Engineer: This site mixes acidic and basic side chains with exposed aromatic and aliphatic ones, spread over helices and loops. How does an antibody cover the greasy parts while satisfying the charges beside them? The target is a bacterial glutamine amidotransferase type-2 domain-containing protein.

Target sequence: MKEFCGIFGVCGDVEAARRAYLGLYALQHRGQESSGIAASDGSKITVHRGMGLVRSVFATEDPFDRLRGSIAIGHNR

Starting Fv, VH and VL: VH: QVQLVQSGAEVRKPGASVKVSCKASGDFSEDDSISWVRQAPGQGLEWMGSIIPVKDKPAYAQKFQGRVTITADESTSTAYMELSSLRSEDTAIYYCARSHIKDNAFQSWGKGTLVTVSS VL: DIQMTQSPSTLSASIGDRVTITCRASEGILRYVAWYQQKPGKAPKLLIYKASNLQSGAPSRFSGSGSGTDFTLTISSLQPDDFATYYCQQAIVSPYTFGGGTKLEIK

Computed backbone of the complex, before any changes:
Amino acid sequence: MKEFCGIFGVCGDVEAARRAYLGLYALQHRGQESSGIAASDGSKITVHRGMGLVRSVFATEDPFDRLRGSIAIGHNR
Amino acid sequence: QVQLVQSGAEVRKPGASVKVSCKASGDFSEDDSISWVRQAPGQGLEWMGSIIPVKDKPAYAQKFQGRVTITADESTSTAYMELSSLRSEDTAIYYCARSHIKDNAFQSWGKGTLVTVSS
Amino acid sequence: DIQMTQSPSTLSASIGDRVTITCRASEGILRYVAWYQQKPGKAPKLLIYKASNLQSGAPSRFSGSGSGTDFTLTISSLQPDDFATYYCQQAIVSPYTFGGGTKLEIK
């Protein structure tokens, strides 16, 4: 290990969470244990996270519906 | 069902500009996006840019950044695409297409506007 | 930008055949792919969105599958009206890029 962490931030983009997902996808590695995205519209923070690879964590039906706003931070561990 | 009505065919000389309109049959919602997609003769589809009209939030493909301006008039339910510094390779059919920002699939298309750039 | 590699570029088939067209994304785009049909002189028409959802009004012989990077459009029993060019499109983030197209021709 290295464990690591990838951190990916996006600001000023209406597709912020989606771009954070793509950043996490690019940074992930096979030994990764979890990933998550937090998004903000300036007043409220929402989070989607889970165990496993990024594509598994975000494989739900509409993974970005709750992740609103122009600011997002993604994190792999 | 939303219809998109585009302005008529245009002929321009190199170096000029062209502005194409796209009128929607109903009001735009906050989650509506209008994209411009062009198709040169015998070639595939090329996304140029979009706007979320209610939010006045345009986005552009890097290839067209600086030459294309996409705007909307919410009161008339009309989007516009202006392409400047025209070249002969800009000869194409220009489509407008509507999507919901949730899925970004183009569920409604205008019939296209032929823009011909020739000396 | 996310590239969409579509294959084959041309496909010859007979009425009644099962036809499969594939598309590969350069990055993992989950299920954010759409498929379009285009006939000469006409605007594209949406067939499938979010990889597998049939658009209202599209014939039920069209289906889509896949997630991540590999996606497939299938026509279960080819009809005369299906001879056209087909495009995939990634729909996760702008620019919403298209595949190069597959021209489906009568054999």

Analyst: Every structure and outcome discussed here is computed, and none is measured. Numbering runs sequentially along each chain. At the start, VL CDR-L3 lies against target Glu15, Arg18, Arg19 and Leu22, while CDR-L1 meets Tyr21, Phe58 and Phe64. VH Lys102, in CDR-H3, pairs with target Asp62 and Asp65.

Engineer: What happens with VL L30F and VL S94N together?

Analyst: Predicted affinity decreases. Leu30, in CDR-L1, rests against target Tyr21, Phe58 and Phe64; phenylalanine gives up Phe58 and reaches Ala59 and Asp62. In CDR-L3, Ser94 hydrogen-bonds to target Glu15 and Arg19, whereas asparagine holds only Arg19. VH Lys102 also loses its salt bridges. Either mutation could be responsible, and the starting design remains the baseline.

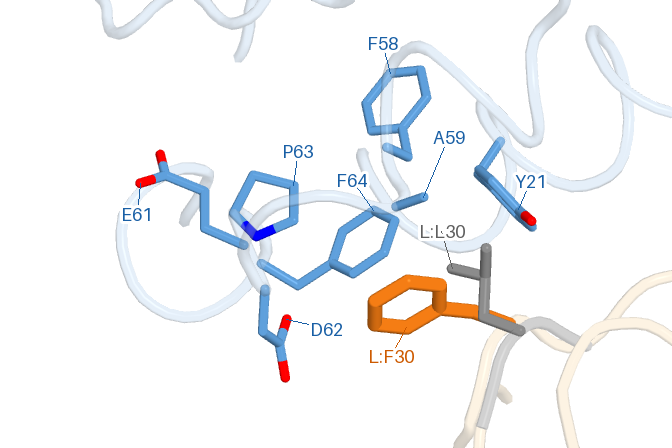
VL L30F, with the old side chain gray, the new one orange and target residues blue, including Tyr21, Phe58 and Phe64. Dashes in these pictures mark polar contacts in a single prediction; the text counts only contacts that most of the models share.

Engineer: What about VL I92Q, in CDR-L3?

Analyst: It is expected to enhance affinity. Isoleucine packs against target Arg18, Tyr21, Leu22 and Phe64. Glutamine retains the Leu22 contact and the main-chain hydrogen bond to Arg18, and its amide adds a bond to the Arg18 backbone. Elsewhere, VL Ser67 gains a hydrogen bond to target Arg55, though VH Lys102 loses its salt bridges. The added polar bonding may outweigh the lost packing. This variant becomes the baseline.

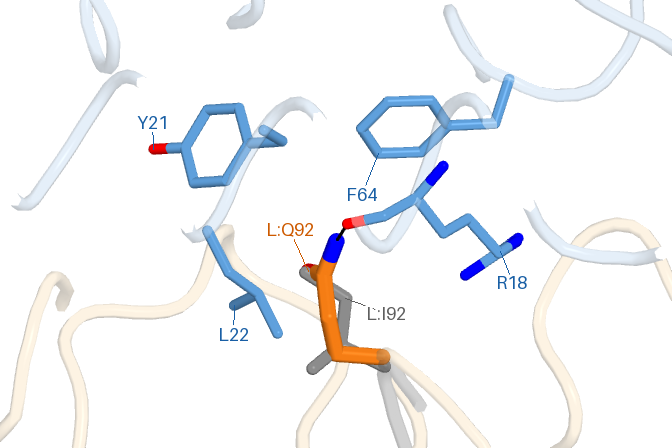
VL I92Q beside target Arg18, Tyr21, Leu22 and Phe64.

Engineer: And VH K57M with VL G28W?

Analyst: The pair is predicted to be tolerated, with essentially no change. Methionine, in CDR-H2, touches target Val14 as lysine does. Gly28, in CDR-L1, only grazes the target, while tryptophan lies against Tyr25 and Arg55 and makes a backbone hydrogen bond with Tyr21. However, VL Ile2 leaves target Leu22 and VL Ser67 releases Arg55, so gains and losses may cancel. The baseline stays.

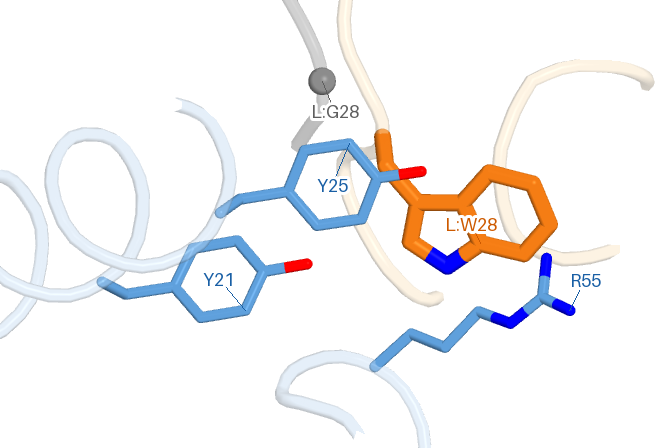
VL G28W with target Tyr21, Tyr25 and Arg55.

Engineer: How does VL E27G fare with VL L30E?

Analyst: Predicted affinity decreases sharply. The variant cannot be placed reliably on the target, so its contacts are unknown. In the baseline, Glu27 merely brushes target Leu22, but Leu30 sits among Tyr21, Phe58, Pro63 and Phe64. Burying a carboxylate there would plausibly be costly, although glycine might also loosen CDR-L1.

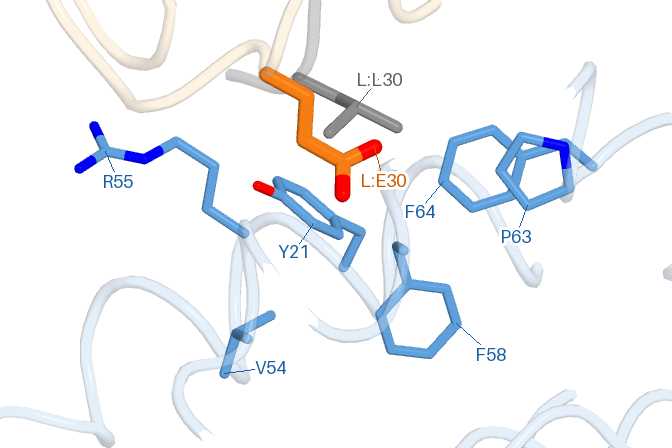
VL L30E, laid onto the earlier design's pose, near target Tyr21, Phe58, Pro63 and Phe64.

Engineer: Suppose VL L30F is made alone.

Analyst: That is expected to reduce affinity. The ring keeps target Tyr21, Phe58 and Phe64 but trades Pro63 for Ala59 and Asp62. VL Tyr32 now hydrogen-bonds to Asp62, and VL Ser67 loses Arg55. I infer that the larger side chain shifts how the loop sits, so being hydrophobic is not enough here.

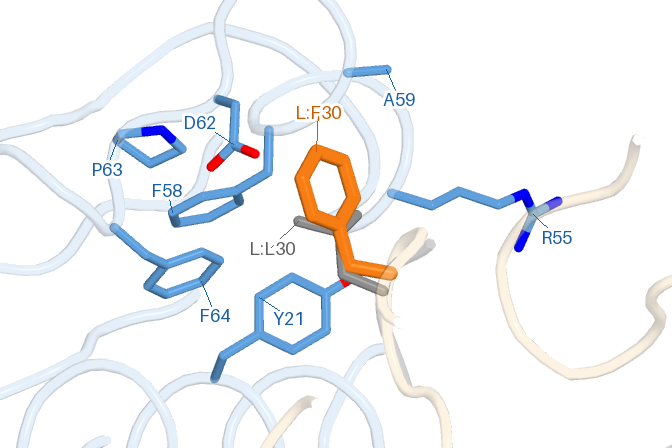
VL L30F with target Tyr21, Phe58, Ala59, Asp62, Pro63 and Phe64.

Engineer: What does VL V93W do?

Analyst: It is predicted to be severely damaging, and no dependable binding arrangement emerges. Val93, in CDR-L3, nestles against Arg18, Arg19 and Leu22 on the target helix. An indole is probably too large for that space.

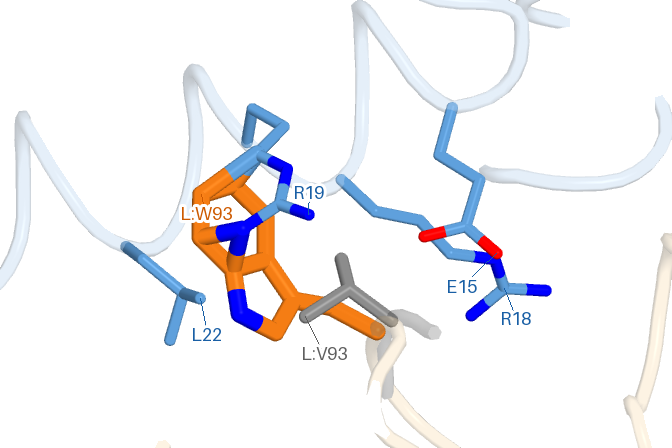
VL V93W against target Glu15, Arg18, Arg19 and Leu22.

Engineer: What about VH K57R combined with VL S94F?

Analyst: Expected affinity falls steeply, and the position of the antibody becomes uncertain. Lys57 only packs against target Val14, whereas Ser94 hydrogen-bonds to Glu15 and Arg19. Phenylalanine removes the hydroxyl and puts bulk among charged groups. That makes it the likelier culprit, but the mutations are not separated.

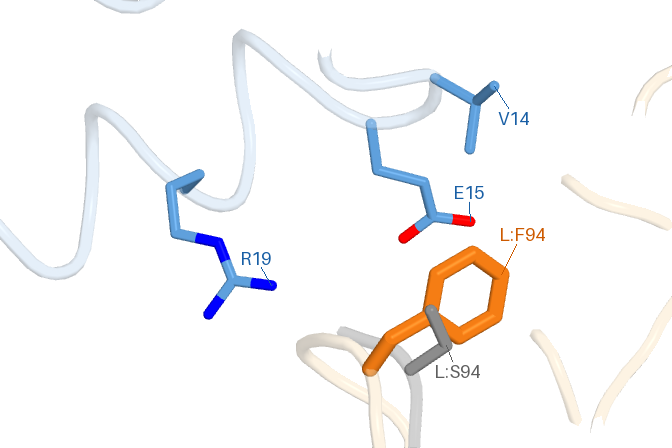
VL S94F near target Val14, Glu15 and Arg19.

Engineer: And VL Y32R with VL K50R?

Analyst: Together they are expected to reduce affinity greatly, leaving no trustworthy model of the complex. In the baseline, Tyr32 of CDR-L1 lies against target Phe64, and Lys50 of CDR-L2 forms a salt bridge with Asp62. The variant keeps the charge at 50 but swaps an aromatic ring for another positive charge, perhaps too near target Arg18.

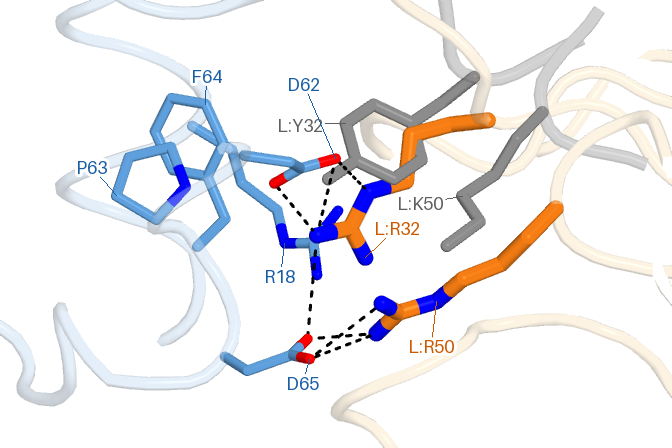
VL Y32R and K50R with target Arg18, Asp62, Phe64 and Asp65.

Engineer: How about VH K57S with VH K102R?

Analyst: Predicted affinity increases. Serine still touches target Val14. Arg102 keeps the lysine's backbone hydrogen bond to Arg18 and its packing on Asp65, while adding contact with Asp62 and a salt bridge to Asp65. The broad guanidinium group plausibly suits this acidic loop, though the gain belongs to the pair. Both mutations join Gln92 in the baseline.

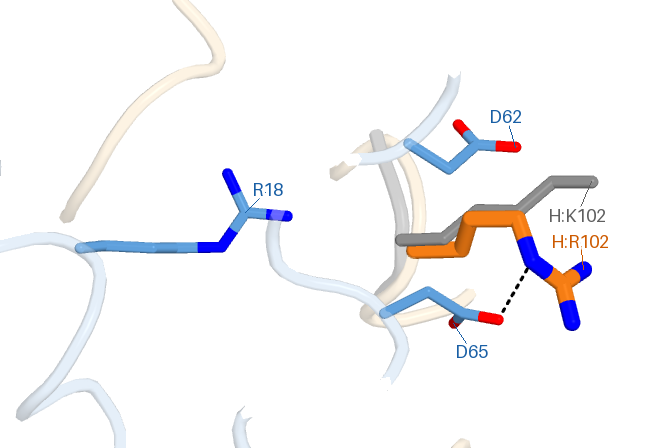
VH K102R with target Arg18, Asp62 and Asp65.

Engineer: What does VL Y32R do by itself on this baseline?

Analyst: It is predicted to be highly damaging. Tyrosine here packs against target Arg18 and Phe64. Arginine loses that packing and, despite a salt bridge to Asp62, brings its charge close to Arg18. VH Ile101 also loses its backbone hydrogen bond to Arg18, and VH Asp31 its salt bridge to target Arg68. The new ion pair apparently cannot repay those costs.

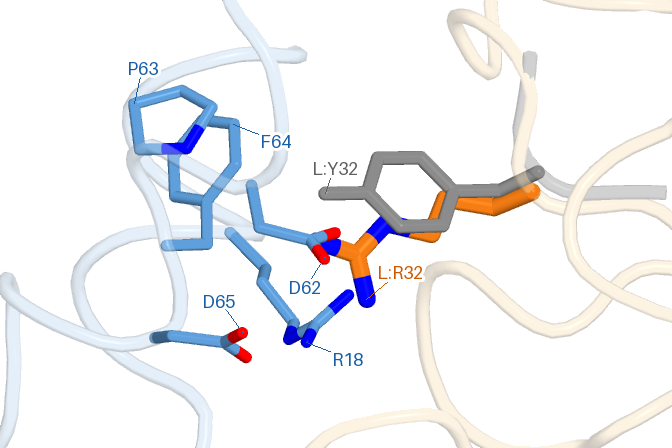
VL Y32R among target Arg18, Asp62 and Phe64.

Engineer: And VH N104K, in CDR-H3?

Analyst: Predicted affinity drops a long way. Asparagine hardly reaches target Glu15 and Arg18; lysine forms a salt bridge with the first and presses against the second. Again the VH Ile101 bond to Arg18 and the VH Asp31 bridge to Arg68 disappear. A long cation may disturb the arrangement around Arg18.

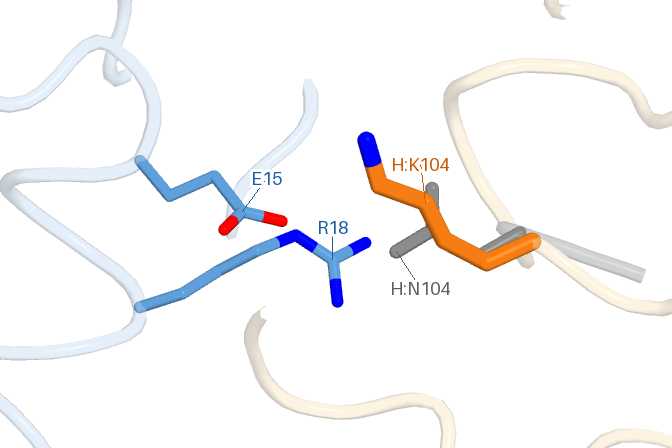
VH N104K beside target Glu15 and Arg18.

Engineer: What comes of VL Y32P?

Analyst: A large loss of affinity is expected, and the complex is too uncertain for contacts to be read. Proline cannot supply the flat aromatic surface that tyrosine offers target Arg18 and Phe64, and it may distort the CDR-L1 backbone.

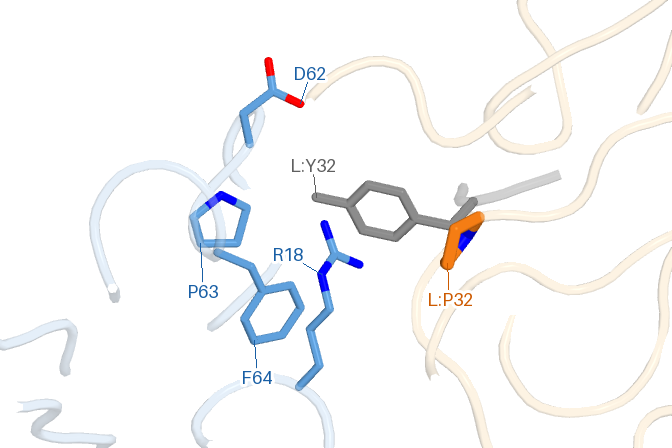
VL Y32P with target Arg18, Asp62, Pro63 and Phe64.

Engineer: What about VH S57Q with VL Y32Q?

Analyst: This variant is expected to reduce affinity. Gln57 preserves the contact with target Val14, but Gln32 only skims Arg18 and Pro63 and leaves Phe64. VH Ile101 loses its bond to Arg18, and VH Arg102 its packing on Asp62. Although the mutations come together, the result fits the other replacements at VL 32, all of which remove the ring.

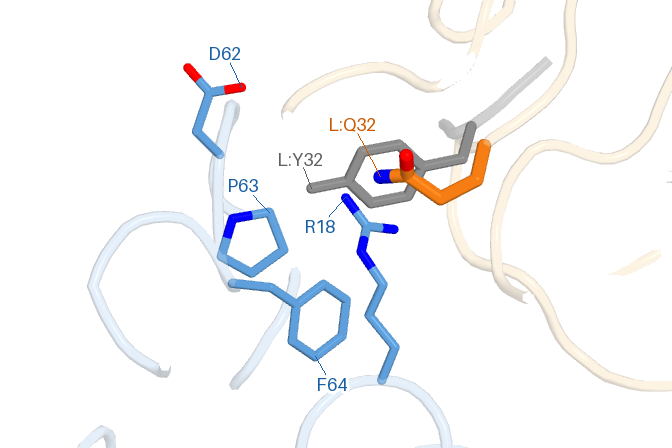
VL Y32Q near target Arg18, Pro63 and Phe64.

Engineer: How does VL L30F behave now that VH Ser57 and Arg102 are present?

Analyst: Here it is predicted to be strongly damaging. Phenylalanine again extends to target Ala59 and Asp62, giving up leucine's contact with Arg55. VL Tyr32 engages Asp62 while VH Arg102 loses it, and VL Gln92 loses its main-chain bond to Arg18. The extra bulk seems to disrupt neighbouring contacts, which could explain the greater penalty.

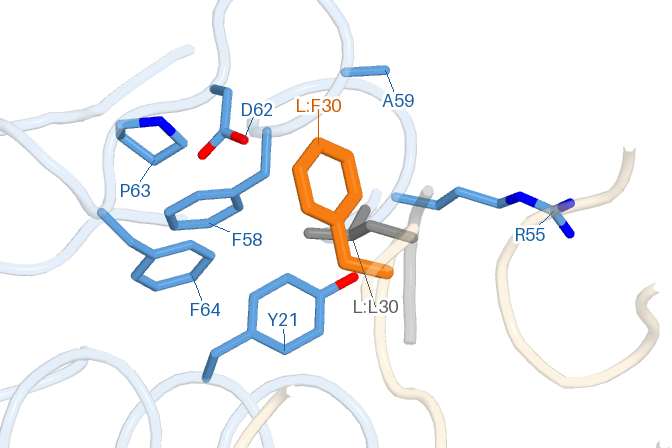
VL L30F with target Tyr21, Arg55, Phe58, Ala59, Asp62 and Phe64.

Engineer: And VL G28D?

Analyst: It is predicted to be advantageous. Glycine makes only glancing contact with target Tyr21 and Leu22. Aspartate hydrogen-bonds to Tyr21, forms a salt bridge with Arg55, and packs against both and Tyr25. Tryptophan reaches the same residues, in a paired variant without predicted gain, so complementary charge probably matters more than size. This becomes the baseline.

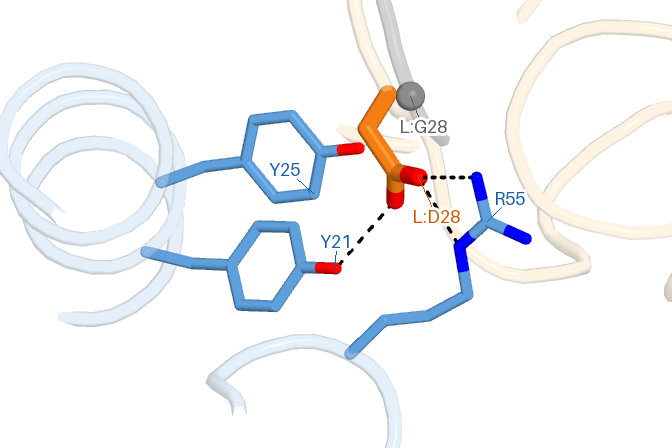
VL G28D with target Tyr21, Tyr25 and Arg55.

Engineer: Which design is best overall?

Analyst: The one carrying VH K57S and K102R with VL G28D and I92Q. Its predicted affinity is far above that of the start, though confidence in the modelled interface is moderate.

Final Fv: VH: QVQLVQSGAEVRKPGASVKVSCKASGDFSEDDSISWVRQAPGQGLEWMGSIIPVKDSPAYAQKFQGRVTITADESTSTAYMELSSLRSEDTAIYYCARSHIRDNAFQSWGKGTLVTVSS VL: DIQMTQSPSTLSASIGDRVTITCRASEDILRYVAWYQQKPGKAPKLLIYKASNLQSGAPSRFSGSGSGTDFTLTISSLQPDDFATYYCQQAQVSPYTFGGGTKLEIK

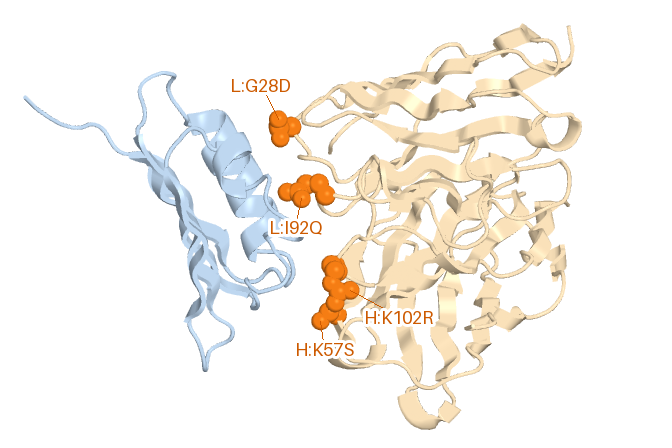
The whole final complex, with the target pale blue, the binder pale orange and side chains that differ from the start as orange spheres.

Engineer: So what does this target want from a binder?

Analyst: The predictions favor an interface built around target Arg18, with hydrogen bonds from VL Gln92 and the CDR-H3 backbone, and the ring of VL Tyr32 against Arg18 and Phe64. They favor leucine at VL 30 for the aromatic patch, compact valine at VL 93 and, on evidence from paired mutations, serine at VL 94 for Glu15 and Arg19. Charges do best toward the edges: aspartate at VL 28 facing Arg55, and probably arginine at VH 102 facing Asp65. VH 57 keeps its Val14 contact with varied side chains. The predictions disfavor bulky rings at VL 30 and 93, removing the ring at VL 32, and new positive charges at VL 32 or VH 104 beside Arg18, even when these gain a salt bridge.